# Comparing nanobody variants against the ribonuclease P protein component

The target is the ribonuclease P protein component from Gammaproteobacteria.

Target sequence: MIKISQKFIKSSRIQRAEDFRKTFQQGEKQKRGGLVVYVKPNDLGFARVGLVISKKIVPNAINRNRLKRLIRESFRLNQQRLPDVDIIVVVTRRSLYNNQVFLCDLDKQWSSLAISYNRA

Starting nanobody, numbered sequentially along the chain: EVQLVESGGGVVQPGRSLRLSCAASGFNLRFYSMHWVRQAPGKGLEWIGNIGAAGSTNYNPSLKSLVTISRDDSTNTLYLQMNSLRAEDTAIYYCARIKPARPDNDYWGKGTLVTVSS

Predicted complex (target, then binder):
Amino acid sequence: MIKISQKFIKSSRIQRAEDFRKTFQQGEKQKRGGLVVYVKPNDLGFARVGLVISKKIVPNAINRNRLKRLIRESFRLNQQRLPDVDIIVVVTRRSLYNNQVFLCDLDKQWSSLAISYNRA
Amino acid sequence: EVQLVESGGGVVQPGRSLRLSCAASGFNLRFYSMHWVRQAPGKGLEWIGNIGAAGSTNYNPSLKSLVTISRDDSTNTLYLQMNSLRAEDTAIYYCARIKPARPDNDYWGKGTLVTVSS
Repeated sequence: MIKISQKFIKSSRIQRAEDFRKTFQQGEKQKRGGLVVYVKPNDLGFARVGLVISKKIVPNAINRNRLKRLIRESFRLNQQRLPDVDIIVVVTRRSLYNNQVFLCDLDKQWSSLAISYNRA
Repeated sequence: EVQLVESGGGVVQPGRSLRLSCAASGFNLRFYSMHWVRQAPGKGLEWIGNIGAAGSTNYNPSLKSLVTISRDDSTNTLYLQMNSLRAEDTAIYYCARIKPARPDNDYWGKGTLVTVSS
């Protein structure tokens, strides 16, 4: 019996430090506005997300937590259209934008990834 | 549109080897788990194996020593190498892009027939 469907009870977050490090070191970098993403194929069969929001870029912890929540929810809503990749999202500029502008930038980033990785 | 087209099937003598190809269009196969599945006459589907986006392979234990899955990213082509073919390997062979948690995102080729003549 084939048990393909049972392989995918797993977290959508990159949890292991080694996987995180490999995605930074070996992944393809894409930049869009105040966001940089690193993208690396995985063998899990679904997309995962990791976040980097440093105190140097976003000093206020409440704002860091807000941005983490926005990125995770945006990813959750878009995961189905993404290929089988690990994605690290790095916030590289202090956000001066409201939530809607930030979510728009995220949506453009997911769309760019979906388009880039579905071309053959 | 996602398309998968298998080729390389035909009549082959027992004991021989055969390599099947699966040409993918409409997506970049290197970023998805790609599978080979076969269906012998009058039987259900039998999973052969897969290659994941990062390159790891998994095989049906009953076939593991007889098959190898590979891909060529530059030609967007998936391969199945089969060795020591026997009459019971006669089947239609399919390649597929499968997301097990999301069956409605599965894409299948139309298959290629392999006949192992005794």

All structures and effects described here come from computation, not from experiment.

## A54L

Ala54 in the binder's CDR2 rests against target Asn42 and Asp43, hydrogen bonding to both through its backbone. If A54L is applied, binding is predicted to go down.

Leucine reaches target Pro41, but binder positions 53 and 54 lose their backbone bonds to Asn42. The larger side chain probably displaces this closely fitted turn. The starting sequence remains the working design.

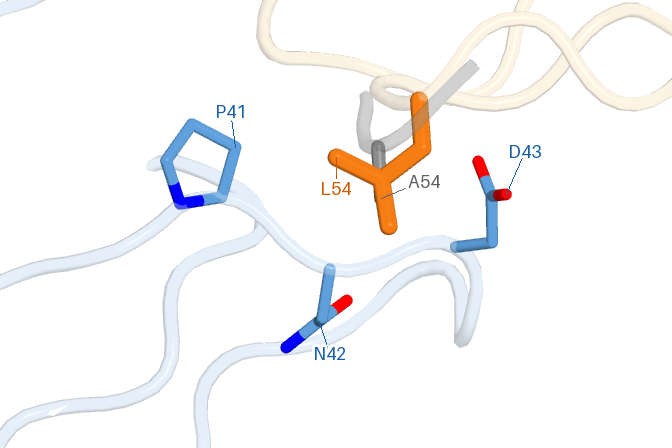
A54L beside target Pro41, Asn42 and Asp43, with the old side chain gray, the new one orange and target residues blue. These views use one predicted model apiece and draw its polar contacts as dashes; the description keeps to bonds found in a majority of the models.

## A101N

Ala101 in CDR3 has no consistent target contact. Once A101N is introduced, the modelled interaction strengthens.

Asparagine lies against target Phe46, apparently covering surface that alanine is too short to reach. The working design takes on A101N.

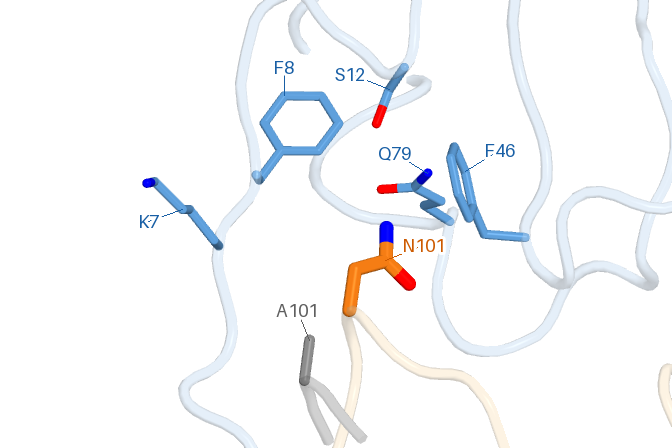
A101N with target Phe8, Phe46 and Gln79.

## N28D/K99Y/R102N

Binder Asn28 shares a backbone hydrogen bond with target Asn118. Binder Lys99 forms a salt bridge with target Asp84, while Arg102 engages target Arg76, Gln79 and Gln80. Where N28D/K99Y/R102N is made, predicted affinity drops sharply.

No reliable binding arrangement emerges. Losing the salt bridge may contribute, but the changes act together, and the mutant is set aside.

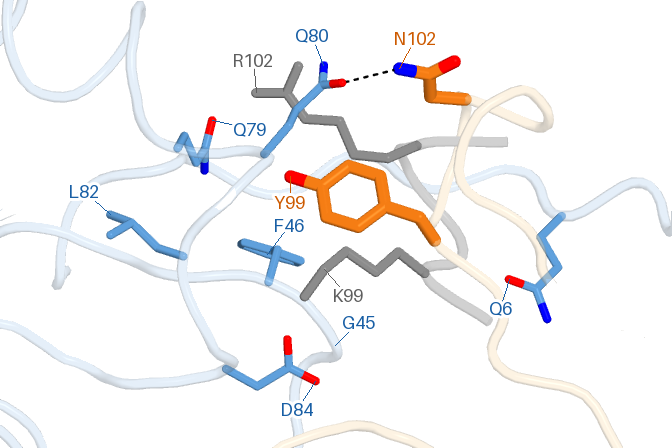
K99Y and R102N with target Gln79, Gln80, Leu82 and Asp84.

## S33N/G52T/R102Y

The backbone of binder Ser33 bonds to target Asp84, Gly52 grazes target Asn42 and Asp43, and Arg102 bonds to target Arg76 and Gln79. When S33N/G52T/R102Y is modelled, the complex is destabilized.

Thr52 gains a hydrogen bond to Asp43, but binder Ala53 loses its backbone bonds and Tyr102 lacks the link to Arg76. These losses may outweigh the gain. None of the changes is kept.

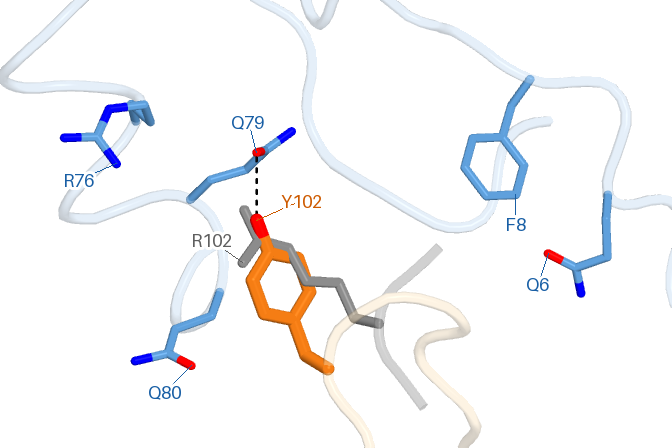
R102Y with target Arg76, Gln79 and Gln80.

## F27Y/R102E/N105L

Binder Phe27 brushes target Asn118 and Ala120, while binder Arg102 and Asn105 both contact target Gln80. Relative to the working design, F27Y/R102E/N105L is predicted to be highly detrimental to binding.

The nanobody cannot be placed with confidence. Reversing one charge and removing a polar side chain could unsettle CDR3, though no single change can be blamed.

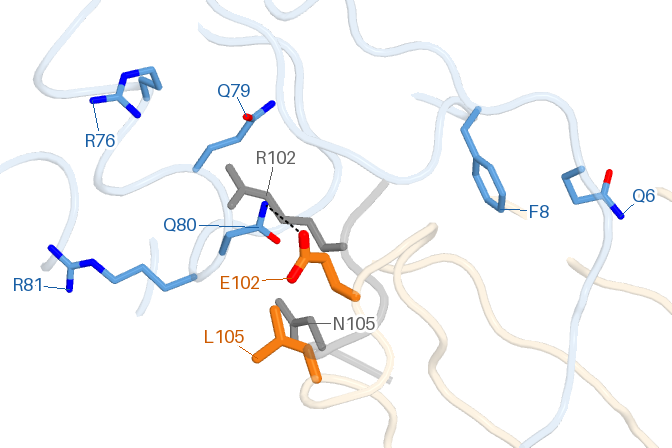
R102E and N105L with target Arg76, Gln79, Gln80 and Arg81.

## D104N

Asp104 in CDR3 makes no lasting contact with the target. Carrying D104N, the nanobody is expected to bind much like the working design.

Asparagine only skims target Gln80, so the charge here seems to matter little. Asp104 stays.

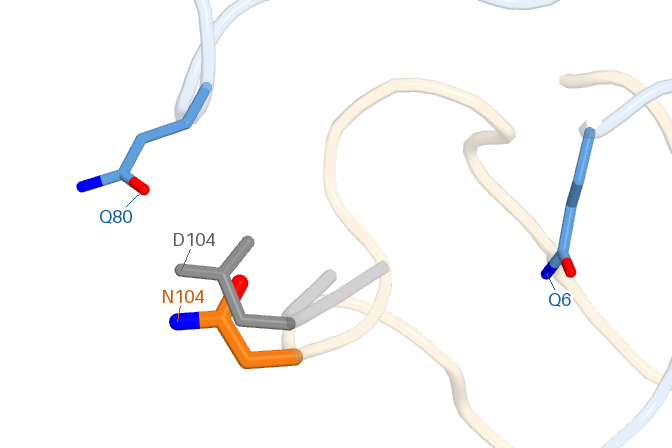
D104N with target Gln6 and Gln80.

## F27Y/F31W/G52R

Binder Phe31 packs against target Pro41 and Tyr117, whereas binder Phe27 and Gly52 make only glancing contacts. If F27Y/F31W/G52R is applied, predicted binding goes down steeply.

The modelled complex is too uncertain to show why. Each change adds bulk, so crowding is one possibility. The working design still carries only A101N.

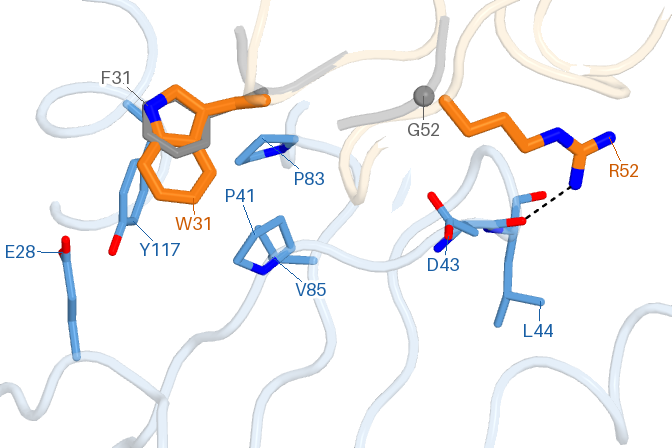
F31W and G52R with target Pro41, Asp43, Leu44 and Tyr117.

## F31W

Besides meeting target Pro41 and Tyr117, Phe31 in CDR1 pairs its backbone with that of target Asp84. Once F31W is introduced alone, the computed interaction persists essentially unaltered.

Tryptophan retains these contacts, suggesting that either aromatic ring suits this surface. F31W by itself therefore does not explain the preceding mutant's fall. Phe31 is retained.

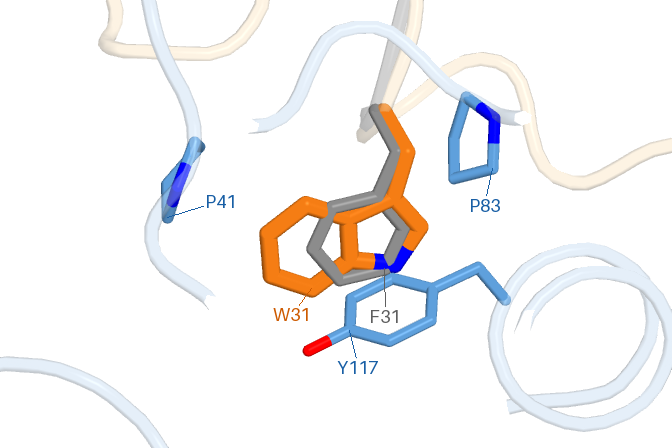
F31W with target Pro41, Pro83 and Tyr117.

## N28D

Asn28 in CDR1 leans on target Asn118, and their backbones form a hydrogen bond. Where N28D is made, predicted affinity slips.

Aspartate sits only loosely beside target Tyr117 through Ala120. Since the two side chains are similar in size, the likely cause is the added charge or the lost amide donor.

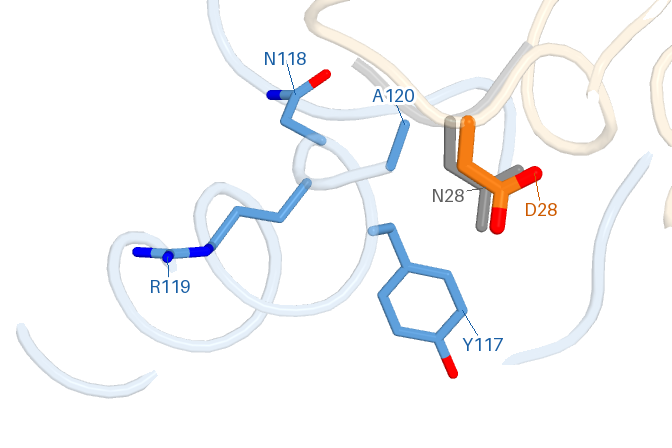
N28D with target Tyr117, Asn118, Arg119 and Ala120.

## F27E/S33K/I98T

Binder Phe27 and Ile98 lightly touch target Asn118 and Gly45, respectively, and Ser33 bonds through its backbone to target Asp84. When F27E/S33K/I98T is modelled, the complex becomes less stable.

Lys33 adds a bond to the backbone of target Asp43, and Thr98 and other binder residues gather around target Ile4. However, binder Asn101 loses its packing against target Phe46, as does Asn28 against Asn118. The interface may be shifting, with new contacts coming at the cost of old ones.

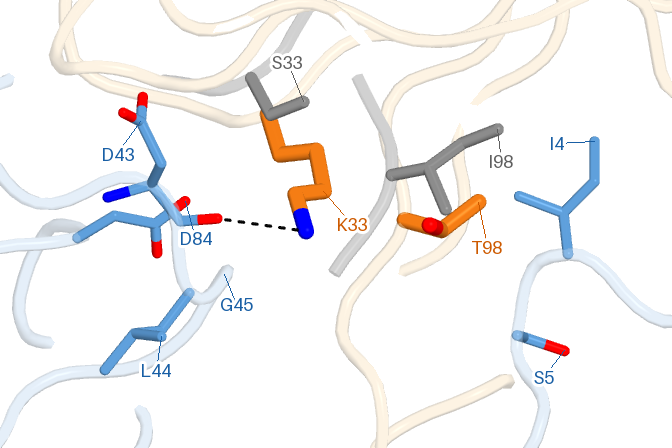
S33K and I98T with target Ile4, Asp43, Gly45 and Asp84.

## G26R

Gly26 in CDR1 scarcely reaches target Asn118. G26R is predicted to be neutral for binding, relative to the working design.

Arginine engages no more closely and probably faces solvent. Binder Asn28 loses its backbone bond to Asn118 at no evident cost. Gly26 stays.

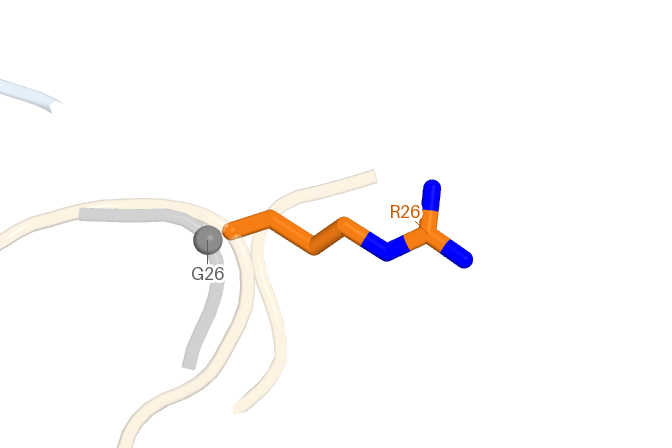
G26R, with no target residue near enough to draw.

## N101E

Binder Asn101 sits against target Phe46. Carrying N101E, the nanobody is expected to be a weaker binder than the working design.

Glutamate hardly meets the ring, and binder Lys99 and Pro100 lose contacts with target Leu82 and Gly45, respectively. A longer, charged side chain plausibly suits this aromatic surface less well than a neutral amide.

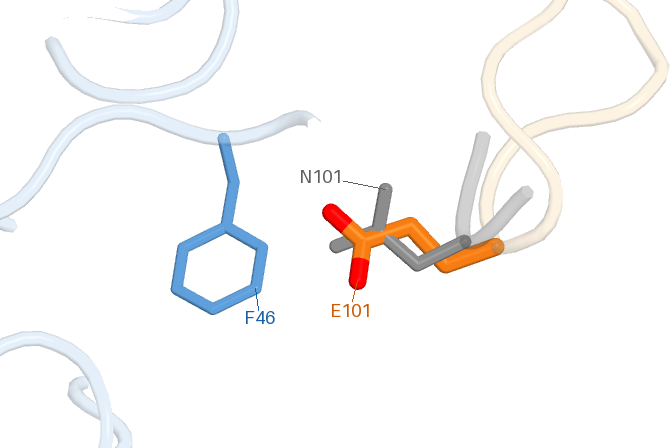
N101E with target Phe46, the old binder overlaid on the new pose.

## F31P

Binder Phe31 offers its ring to target Pro41 and Tyr117 and its backbone to target Asp84. If F31P is applied, binding is predicted to fall a long way.

No dependable pose is found. Proline has neither an aromatic ring nor a backbone NH, both of which tryptophan preserves, and it may also distort the loop.

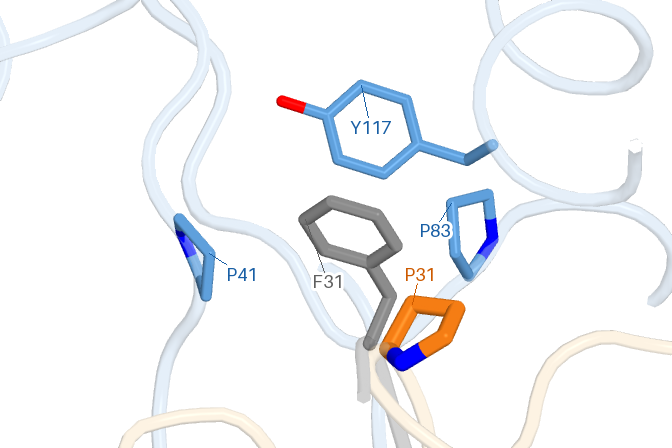
F31P with target Pro41, Pro83 and Tyr117.

## F27N

Binder Phe27 makes only faint contact with target Asn118 and Ala120. Once F27N is introduced, the computed interaction weakens.

Asn27 gains a backbone bond to Asn118, while binder Asn28 loses its hold there. This exchange does not clearly explain the result; perhaps the phenyl ring supports CDR1 from within.

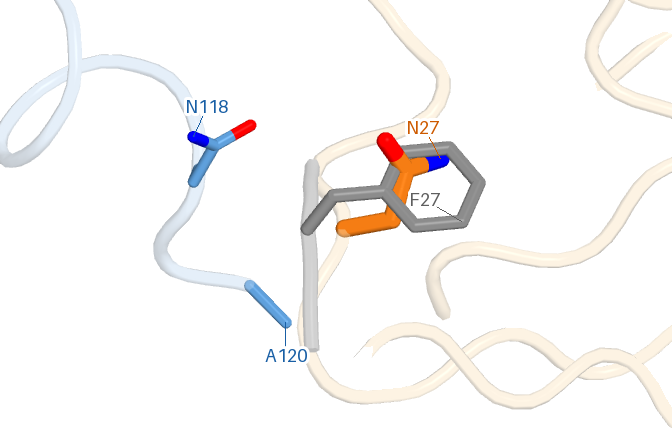
F27N with target Asn118 and Ala120.

## R30F/G52Y/D106T

Binder Arg30 grazes target Pro41, Gly52 skims target Asn42 and Asp43, and Asp106 just reaches target Ile2. Where R30F/G52Y/D106T is made, predicted affinity climbs.

Tyr52 spreads across target Asp43, Leu44 and Gly45, while Phe30 and Thr106 have no regular partner on the target. A broad ring covering this loop is a plausible benefit, but no mutant isolates it. All three changes join A101N in the working design.

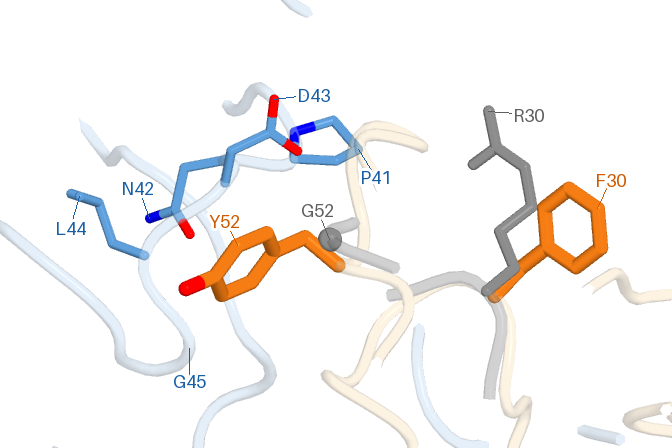
G52Y and R30F with target Pro41 through Gly45.

## F27S/F31V/K99Y

Binder Phe27 lies near target Asn118, Phe31 rests on target Pro41 and Tyr117, and Lys99 bonds to target Leu82 and Asp84. When F27S/F31V/K99Y is modelled, the complex is greatly destabilized.

Val31 trades Pro41 for target Pro83, and Tyr99 settles against target Gln80 without lysine's salt bridge or hydrogen bond. Losing these links along with both rings probably accounts for the decline, in unknown shares.

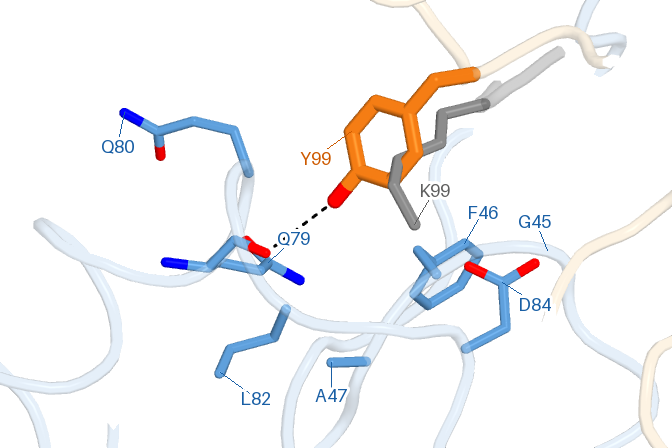
K99Y with target Gln80, Leu82 and Asp84.

## P100M

Pro100 in CDR3 rests against target Gly45. Relative to the working design, P100M is predicted to benefit binding.

Methionine keeps that contact, reaches target Ile4 and Leu44, and forms a backbone hydrogen bond with Gly45. It probably helps both by covering hydrophobic surface and by supplying the NH that proline lacks. P100M is kept.

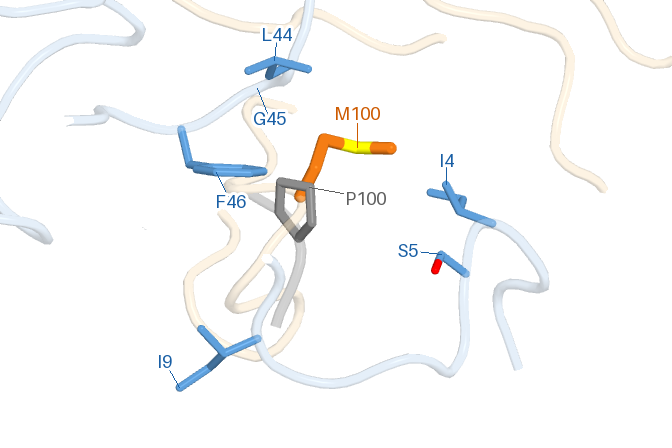
P100M with target Ile4, Leu44 and Gly45.

## R30F/G52Y/P100M/A101N/D106T

The best design combines these five changes. It is predicted to bind far better than the starting nanobody, with moderate confidence in the modelled interface.

Final sequence: EVQLVESGGGVVQPGRSLRLSCAASGFNLFFYSMHWVRQAPGKGLEWIGNIYAAGSTNYNPSLKSLVTISRDDSTNTLYLQMNSLRAEDTAIYYCARIKMNRPDNTYWGKGTLVTVSS

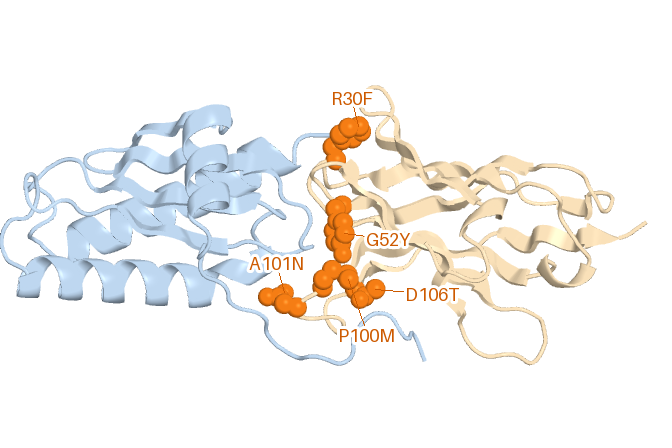
The final complex, with the target pale blue, the binder pale orange and side chains that differ from the start as orange spheres.

## What this target wants from a binder

The predictions favor close coverage of the target loop from Pro41 to Phe46. On the binder, that means a small Ala54 within a turn that bonds to target Asn42 and Asp43, a hydrophobic Met100 that also reaches target Ile4, and a neutral Asn101 against target Phe46. Binder Tyr52 fits here too, though its benefit is seen only in combination.

Around target Asp84, the models favor keeping the binder's positive Lys99 and the backbone bonds from positions 31 and 33, with an aromatic side chain at 31 against target Pro41 and Tyr117. At the edge of CDR1, they prefer Phe27 and a neutral Asn28.

The changes to avoid are leucine at 54, proline at 31, asparagine at 27, and acidic side chains at 28 or 101. Every mutant replacing binder Lys99 or Arg102 is also predicted to bind worse, although each carries other changes. The changes tried at peripheral positions 26 and 104 offer no computed gain.